# A nanobody against the strand-and-loop face of a DUF2846 protein

This site asks a binder to handle several kinds of chemistry within a small area. Short β-strands presenting arginines, a histidine and a valine lie beside loops that mix aromatic rings with small polar and acidic residues. A binder has to cover the greasy parts without stranding a charge or a hydrogen-bonding group.

The target was a bacterial DUF2846 domain-containing protein: MAVPPIPAGEARLWFYRDGGPYEIQASPYLRLNGRVTGIAEPDGAFYRDVAPRHYVVTVDSYLDSYVYQFASIDLAAGKEAYVKVLSMRRDKASGETGFARDIFYTRIIPADTARAEAAPRRFYGGS

The starting design was a 112-residue nanobody: EVQLVESGGGLVQAGGSLRLSCVASGIGSRLLHMAWYRQPPGNERDWVATIERRGTKYADSVKGRFTVSRDNAKNTLYLQMNSLEPEDTATYYCWDMKKNIWGQGTLVTVSS

Modelled complex:
Amino acid sequence: MAVPPIPAGEARLWFYRDGGPYEIQASPYLRLNGRVTGIAEPDGAFYRDVAPRHYVVTVDSYLDSYVYQFASIDLAAGKEAYVKVLSMRRDKASGETGFARDIFYTRIIPADTARAEAAPRRFYGGS
Amino acid sequence: EVQLVESGGGLVQAGGSLRLSCVASGIGSRLLHMAWYRQPPGNERDWVATIERRGTKYADSVKGRFTVSRDNAKNTLYLQMNSLEPEDTATYYCWDMKKNIWGQGTLVTVSS
């Protein structure tokens, strides 16, 4: 997949997600320092060219979860990083009503692993 | 609805100390995934510290001088700022990362 070079003075942040059990129910918002940067489409990947700085990466999740809801990274000019959007299935607790819900979270994945995992995903845009 | 209100800012001489407070109120408010950011005059908001499950992470520029703590009984997050420098001058904000809610900010001015 051919993408333009990273613009001078900027960094590149990739986001990708497998086709996991929540692909028919949600494409949650991804945020950088609280601002929407995109949506996490099932089995998809995209990137954003951003200023070099510290980013707290969050994904909107239906359920409150204290584990893996966000990742953080210091990005330097000319560098790139990879954010994987993951989910955790949660079956309903005994006595709980309504539908079982997935919990979304993010992790920074090492570049070699992330490139291999993201390669088969559907690319749906760059900044 | 959760609301965050920062307080404790003011004018302080270099080398001094201040303690900022961030009081959370409203249904469902908890101090679980919180951060402190600051916005120097004419600049973008910069990360200061993140409260995580296992502890707190700090920006390199504030490590050893700033300490985050919380008082769950008062639903309040604190930022203790010691050995203040003119470069610490900024409006300080707390952020509920899960709910994506920011406070209105409190101004800290450090004079030389």

All structures and binding outcomes here were computed, and none was measured. Numbering is sequential along each chain, with no antibody scheme applied.

The starting binder gathered His33, Thr50, Glu52 and Met97 around target Phe70. Its Trp95 and Asn100 met the target's Asn33–Gly34 loop, while framework residues engaged target Asn33, Arg53 and His54. Each variant was built on and compared with the baseline, the best design up to that point.

## CDR2 and the contact at target Gly34

Variant 1 combined Thr50→Leu, Ile51→Asn, Lys98→Asn and Asn100→Glu. Thr50 had rested on target Phe70, Ile51 had no steady contact, and Lys98 had grazed target Asp64 and Ser65. Asn100 had lain against target Arg31 and Gly34, hydrogen-bonding to the glycine's backbone. After these swaps, the binder showed a large loss in predicted affinity. No reliable pose emerged, so the cause could not be located, though replacing the hydrogen-bonding amide at 100 with an acid was one suspect.

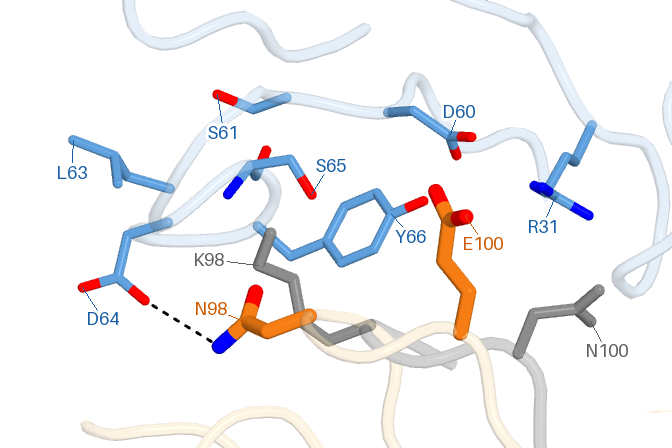
Lys98→Asn and Asn100→Glu near target Arg31, Asp60, Asp64 and Ser65, with old side chains in gray, new ones in orange and target residues in blue. These views use one predicted model apiece and draw its polar contacts as dashes; the text goes by what most predictions agree on, which may be fewer bonds.

Variant 2 made Leu32→Val and Arg53→Trp, replacing binder residues with no steady contact. For this pair, predicted binding held steady, and the baseline stayed. Trp53 settled against target Tyr66 while Val32 remained free, so an added aromatic contact evidently did not guarantee a gain.

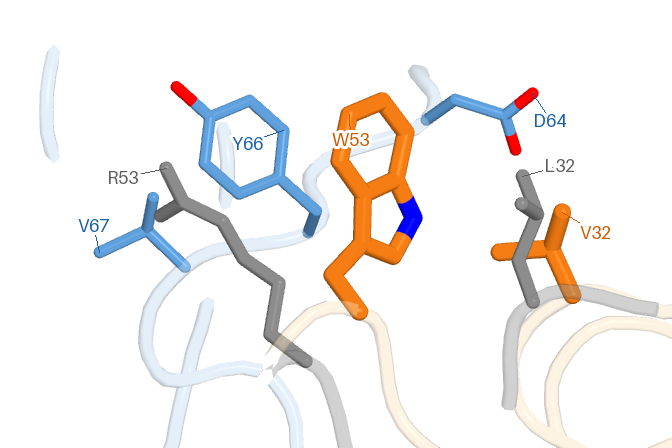
Arg53→Trp and Leu32→Val beside target Asp64, Tyr66 and Val67.

Variant 3 paired Ile51→Val, away from the contacts, with Asn100→Asp at the residue bonded to target Gly34. When these were introduced, modelled binding was greatly weakened, and the complex could not be placed with confidence. Aspartate has nearly the shape of asparagine, but its side chain cannot donate a hydrogen bond and would bring negative charge near target Asp60. That made position 100 the likelier cause, although both variants with an acid there had also altered Ile51.

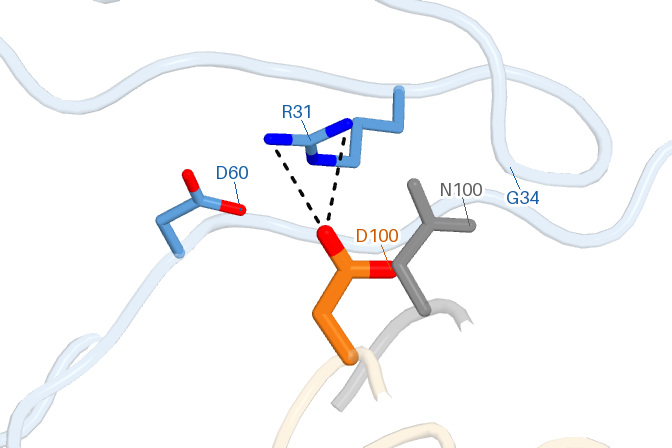
Asn100→Asp with target Arg31, Gly34 and Asp60.

## The CDR1 and CDR2 rim

Variant 4 made Arg30→Lys and Arg53→Pro, where neither binder arginine had a lasting contact. It was predicted to bind just like the baseline and was set aside. Neither replacement engaged the target, and CDR2 appeared to tolerate proline's constrained backbone.

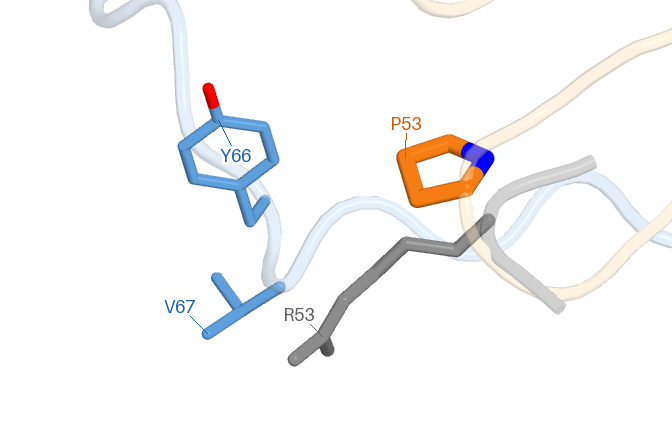
Arg53→Pro near target Tyr66 and Val67.

Variant 5 combined Leu32→Ala, Thr50→Ile, Glu52→Trp and Arg53→Tyr. Of the old residues, only Thr50 and Glu52 had a steady partner, target Phe70. After the swaps, computed affinity fell. Ile50 and Trp52 still met Phe70, and Tyr53 reached target Tyr66 and Val67, but binder His33 lost Phe70 and Trp95 lost target Val56. Extra bulk around the phenylalanine may have displaced the existing packing, though no swap was isolated.

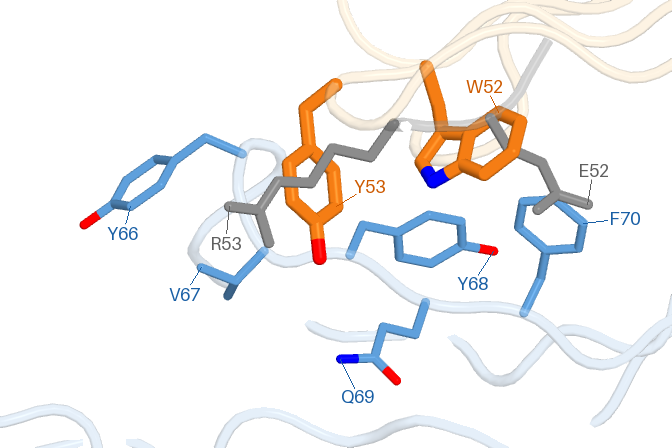
Arg53→Tyr and Glu52→Trp along the target loop from Tyr66 to Phe70.

Variant 6 replaced the binder's two unengaged arginines through Arg30→Gln and Arg53→Tyr. Predicted binding was level with the baseline, which was retained. Neither new residue found a steady contact, suggesting that Tyr53 alone had not caused the previous loss.

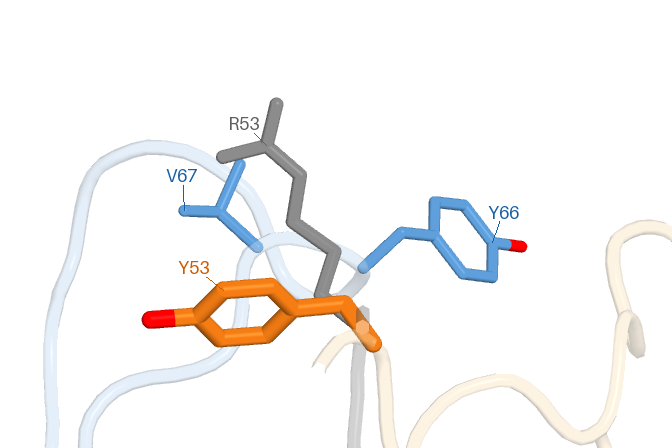
Arg53→Tyr near target Tyr66 and Val67.

## CDR3 at the target's Asn33–Gly34 loop

Variant 7 carried Arg30→Phe, Leu32→Met, Arg53→Phe and Asn100→Ser. Only Asn100 had been engaged, at target Arg31 and Gly34. With these swaps in place, predicted binding was weakened. Phe53 only brushed target Tyr68, and Ser100 kept Arg31 but lost both the packing and the hydrogen bond at Gly34. Serine was probably too short, which together with the acidic variants pointed to a need for asparagine's reach and donor group.

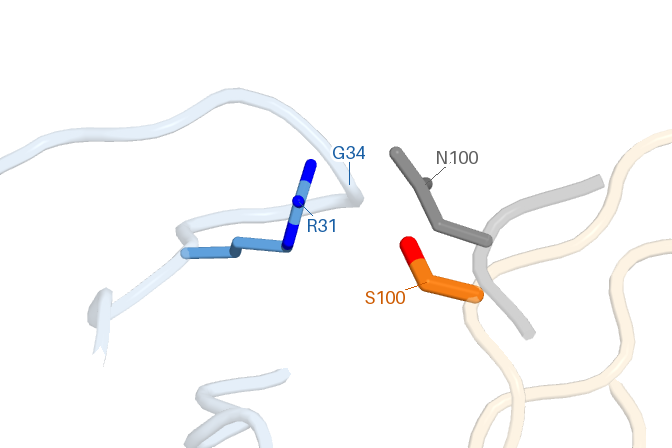
Asn100→Ser with target Arg31 and Gly34.

Variant 8 joined Arg30→Trp, at a position without contacts, to Trp95→Asn, whose indole had spanned target Asn33, Gly34 and Val56. This binder was expected to bind far more loosely, and it yielded no trustworthy pose. Position 30 had tolerated other residues, so the likely cause was a small amide's inability to replace the broad ring at 95.

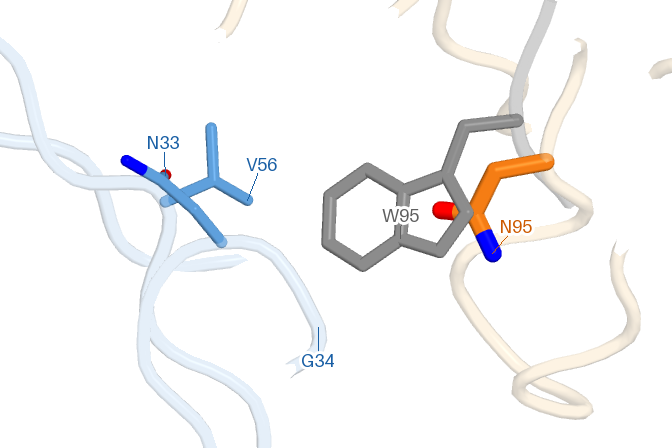
Trp95→Asn with target Asn33, Gly34 and Val56.

## The side chains around target Phe70

Variant 9 made Arg30→Asn and Ile51→Tyr, both at positions lacking steady contacts. Afterwards, the binder showed parity in predicted affinity, and the baseline stood. Neither new residue engaged the target, although binder His33 picked up target Val67. Tolerance of tyrosine at 51 strengthened the suspicion that position 100 lay behind the losses in variants 1 and 3.

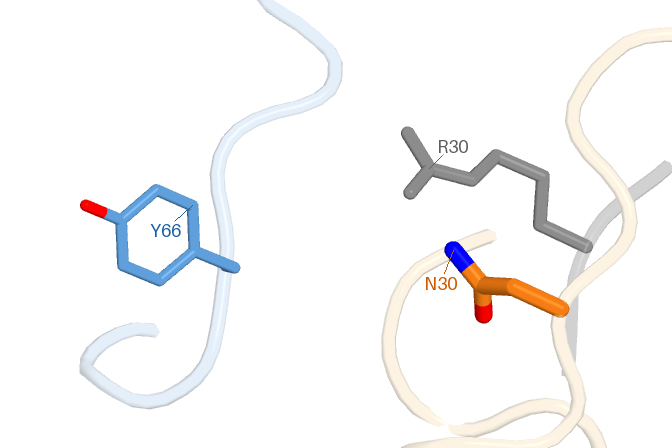
Arg30→Asn near target Tyr66.

Variant 10 made Met97→Ile and Lys98→Gly in CDR3. Met97 had leaned on target Phe70, while Lys98 had only skimmed target Asp64 and Ser65. For this pair, predicted binding was much higher, and the variant became the baseline. Ile97 contacted target Val56 as well as Phe70, Gly98 lightly touched target Tyr68, and Asn100 let go of target Arg31. A branched, less flexible side chain plausibly fitted between the two hydrophobic residues, while glycine may have eased the loop into place. Their contributions were not separated.

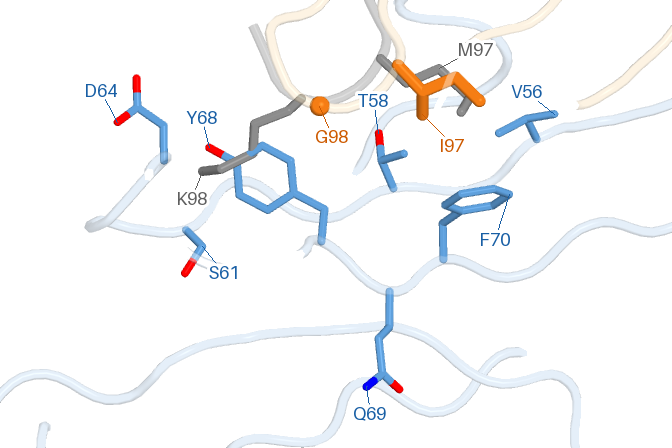
Met97→Ile and Lys98→Gly among target Val56, Asp64, Tyr68 and Phe70.

## CDR1 and CDR2 along the target's Ser65–Phe70 loop

Variant 11 paired Arg30→Lys, at a residue without contacts, with His33→Asn. In the new baseline, His33 had packed against target Phe70 and hydrogen-bonded to the backbone of target Tyr68. The swaps left modelled binding essentially unchanged and were not kept. Binder Asn33 retained Phe70 without the hydrogen bond, so that bond seemed dispensable.

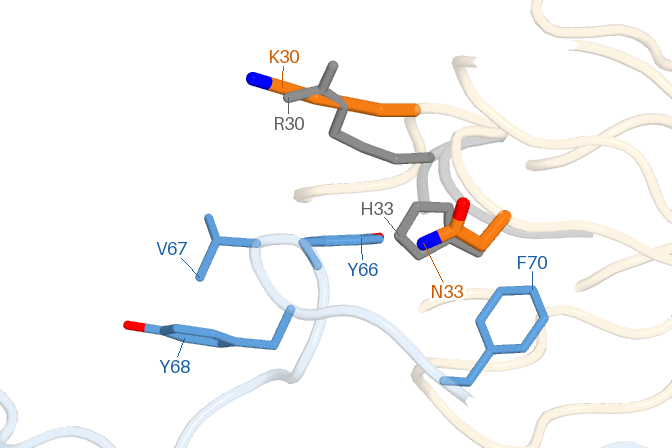
His33→Asn and Arg30→Lys beside target Tyr66, Val67, Tyr68 and Phe70.

Variant 12 combined His33→Asn, Arg53→Pro, Arg54→Ala and Lys57→Ser. His33 had held target Tyr68 and Phe70, binder Arg53 and Lys57 had grazed target Val67 and Ser72 respectively, and Arg54 had been free. The variant was predicted to bind more tightly and became the baseline. Binder Asn33 now hydrogen-bonded to the backbone of target Tyr66 while keeping Phe70, and Pro53 packed against Val67. Ala54 and Ser57 made no steady contacts. Asn33 and Pro53 had each appeared earlier without benefit, so the gain may have required the combination, or the removal of long, charged side chains from CDR2.

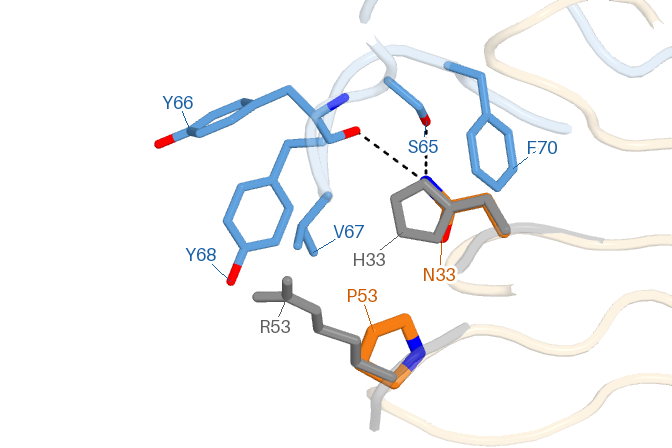
His33→Asn and Arg53→Pro along target Ser65, Tyr66, Val67, Tyr68 and Phe70.

Variant 13 made Ser29→Tyr and Leu32→Ile, neither old residue having a steady partner. After these swaps, computed affinity matched the baseline, which stayed. The new residues were also unengaged. Binder Glu44 lost its salt bridge to target Arg53, and Pro53 lost target Val67, with no evident cost.

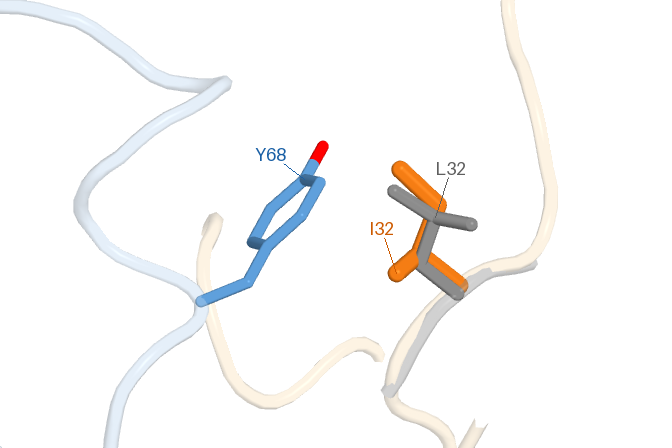
Leu32→Ile near target Tyr68.

Variant 14 combined Arg30→Lys and Leu32→Ile, again replacing residues without lasting contacts. Predicted binding was steady, and neither swap was carried forward. Ile32 packed against target Tyr66, which Lys30 brushed. Binder Asn33 gained packing on target Gln69 and Gly98 a backbone hydrogen bond to it, while Pro53 lost target Val67. These rearrangements brought no net benefit.

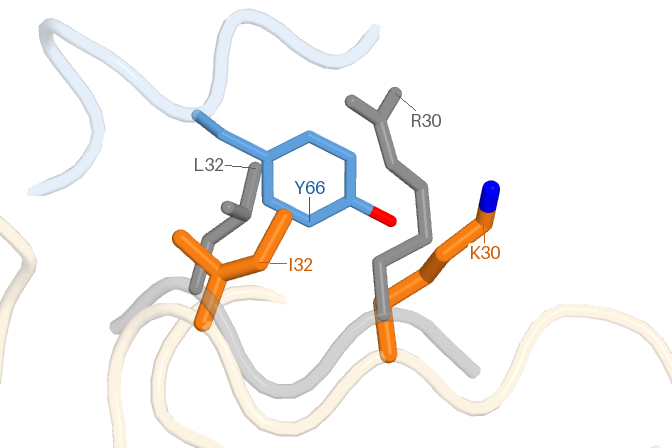
Leu32→Ile and Arg30→Lys beside target Tyr66.

Variant 15 paired Ser29→Tyr, outside the contacts, with Glu52→Thr, where the glutamate had lain against target Phe70. When these were introduced, predicted binding improved, giving a new baseline. Thr52 kept Phe70, binder Ala54 gained target Tyr68, and Tyr29 remained free. Since Tyr29 had brought no gain in variant 13, Thr52 was the likelier contributor. A small, neutral side chain may have suited the ring better than a carboxylate or the bulky tryptophan of variant 5.

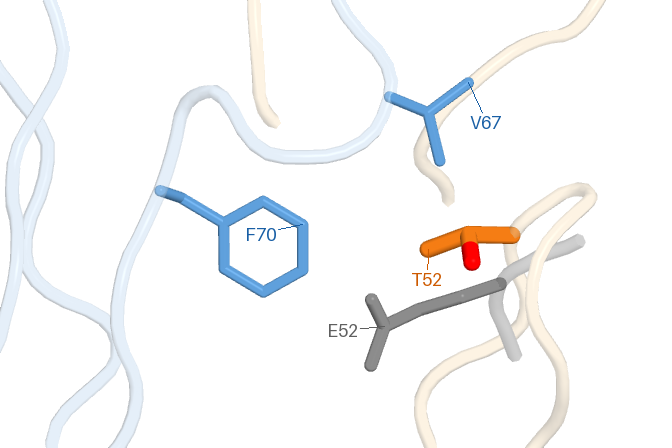
Glu52→Thr with target Val67 and Phe70.

Variant 16 made Pro53→Thr and Ile97→Val. Pro53 had rested on target Val67, and Ile97 had bridged target Val56 and Phe70. The variant was predicted to bind more loosely and was dropped. Thr53 had no steady contact, and Val97, one carbon shorter, reached only Phe70. Binder Leu32 also lost target Ser65, and binder Asn33 lost both its bond to the Tyr66 backbone and its packing on Val67. The shorter reach at 97 and a more flexible CDR2 could each have contributed.

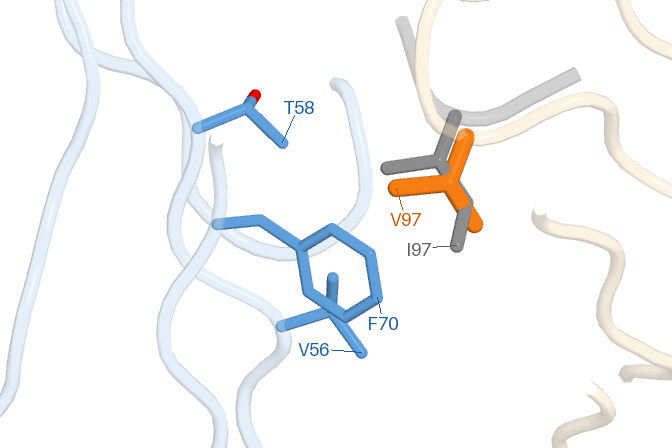
Ile97→Val with target Val56, Thr58 and Phe70.

## The whole interface

The best design was variant 15: EVQLVESGGGLVQAGGSLRLSCVASGIGYRLLNMAWYRQPPGNERDWVATITPAGTSYADSVKGRFTVSRDNAKNTLYLQMNSLEPEDTATYYCWDIGKNIWGQGTLVTVSS

It carried Ser29→Tyr, His33→Asn, Glu52→Thr, Arg53→Pro, Arg54→Ala, Lys57→Ser, Met97→Ile and Lys98→Gly. Its modelled interface was confident, and its predicted binding was far stronger than that of the starting design.

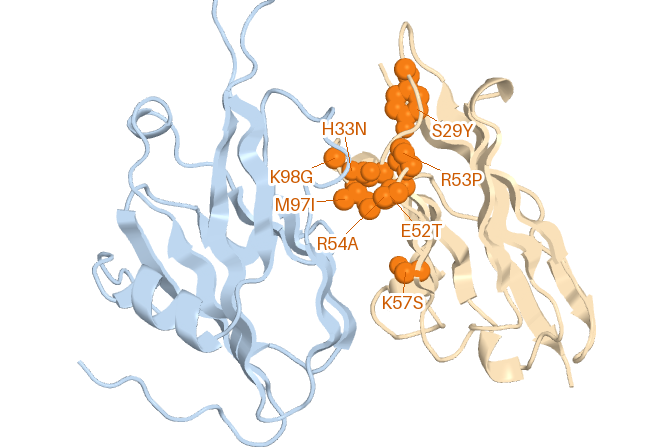
The final complex, with the target in pale blue, the binder in pale orange and side chains that differ from the start as orange spheres.

The predictions favored a close, uncharged fit around target Phe70, supplied by binder Asn33, Thr50, Thr52 and Ile97. Position 97 did best with a hydrophobic side chain long enough to reach target Val56 too, accompanied by glycine at 98. At the target's Asn33–Gly34 loop, they favored the broad ring of Trp95 and the neutral amide of Asn100. Along target Tyr66–Tyr68, the preferred combination was binder Asn33 bonding to the backbone, with compact Pro53 and Ala54 packing alongside.

The rest of the modelled interface came from residues that were never varied. Binder Tyr37 met target Asn33, Trp47 met target His54, Glu44, Arg45 and Asp46 held target Arg53, and Lys99 paired with target Asp64. Binder positions 29, 30 and 32 appeared permissive, and aromatics at 53 offered no gain. Although the swaps came in groups, the predictions argued against an acid or serine at 100, shrinking 95 or 97, and crowding target Phe70 with bulk at 50 and 52.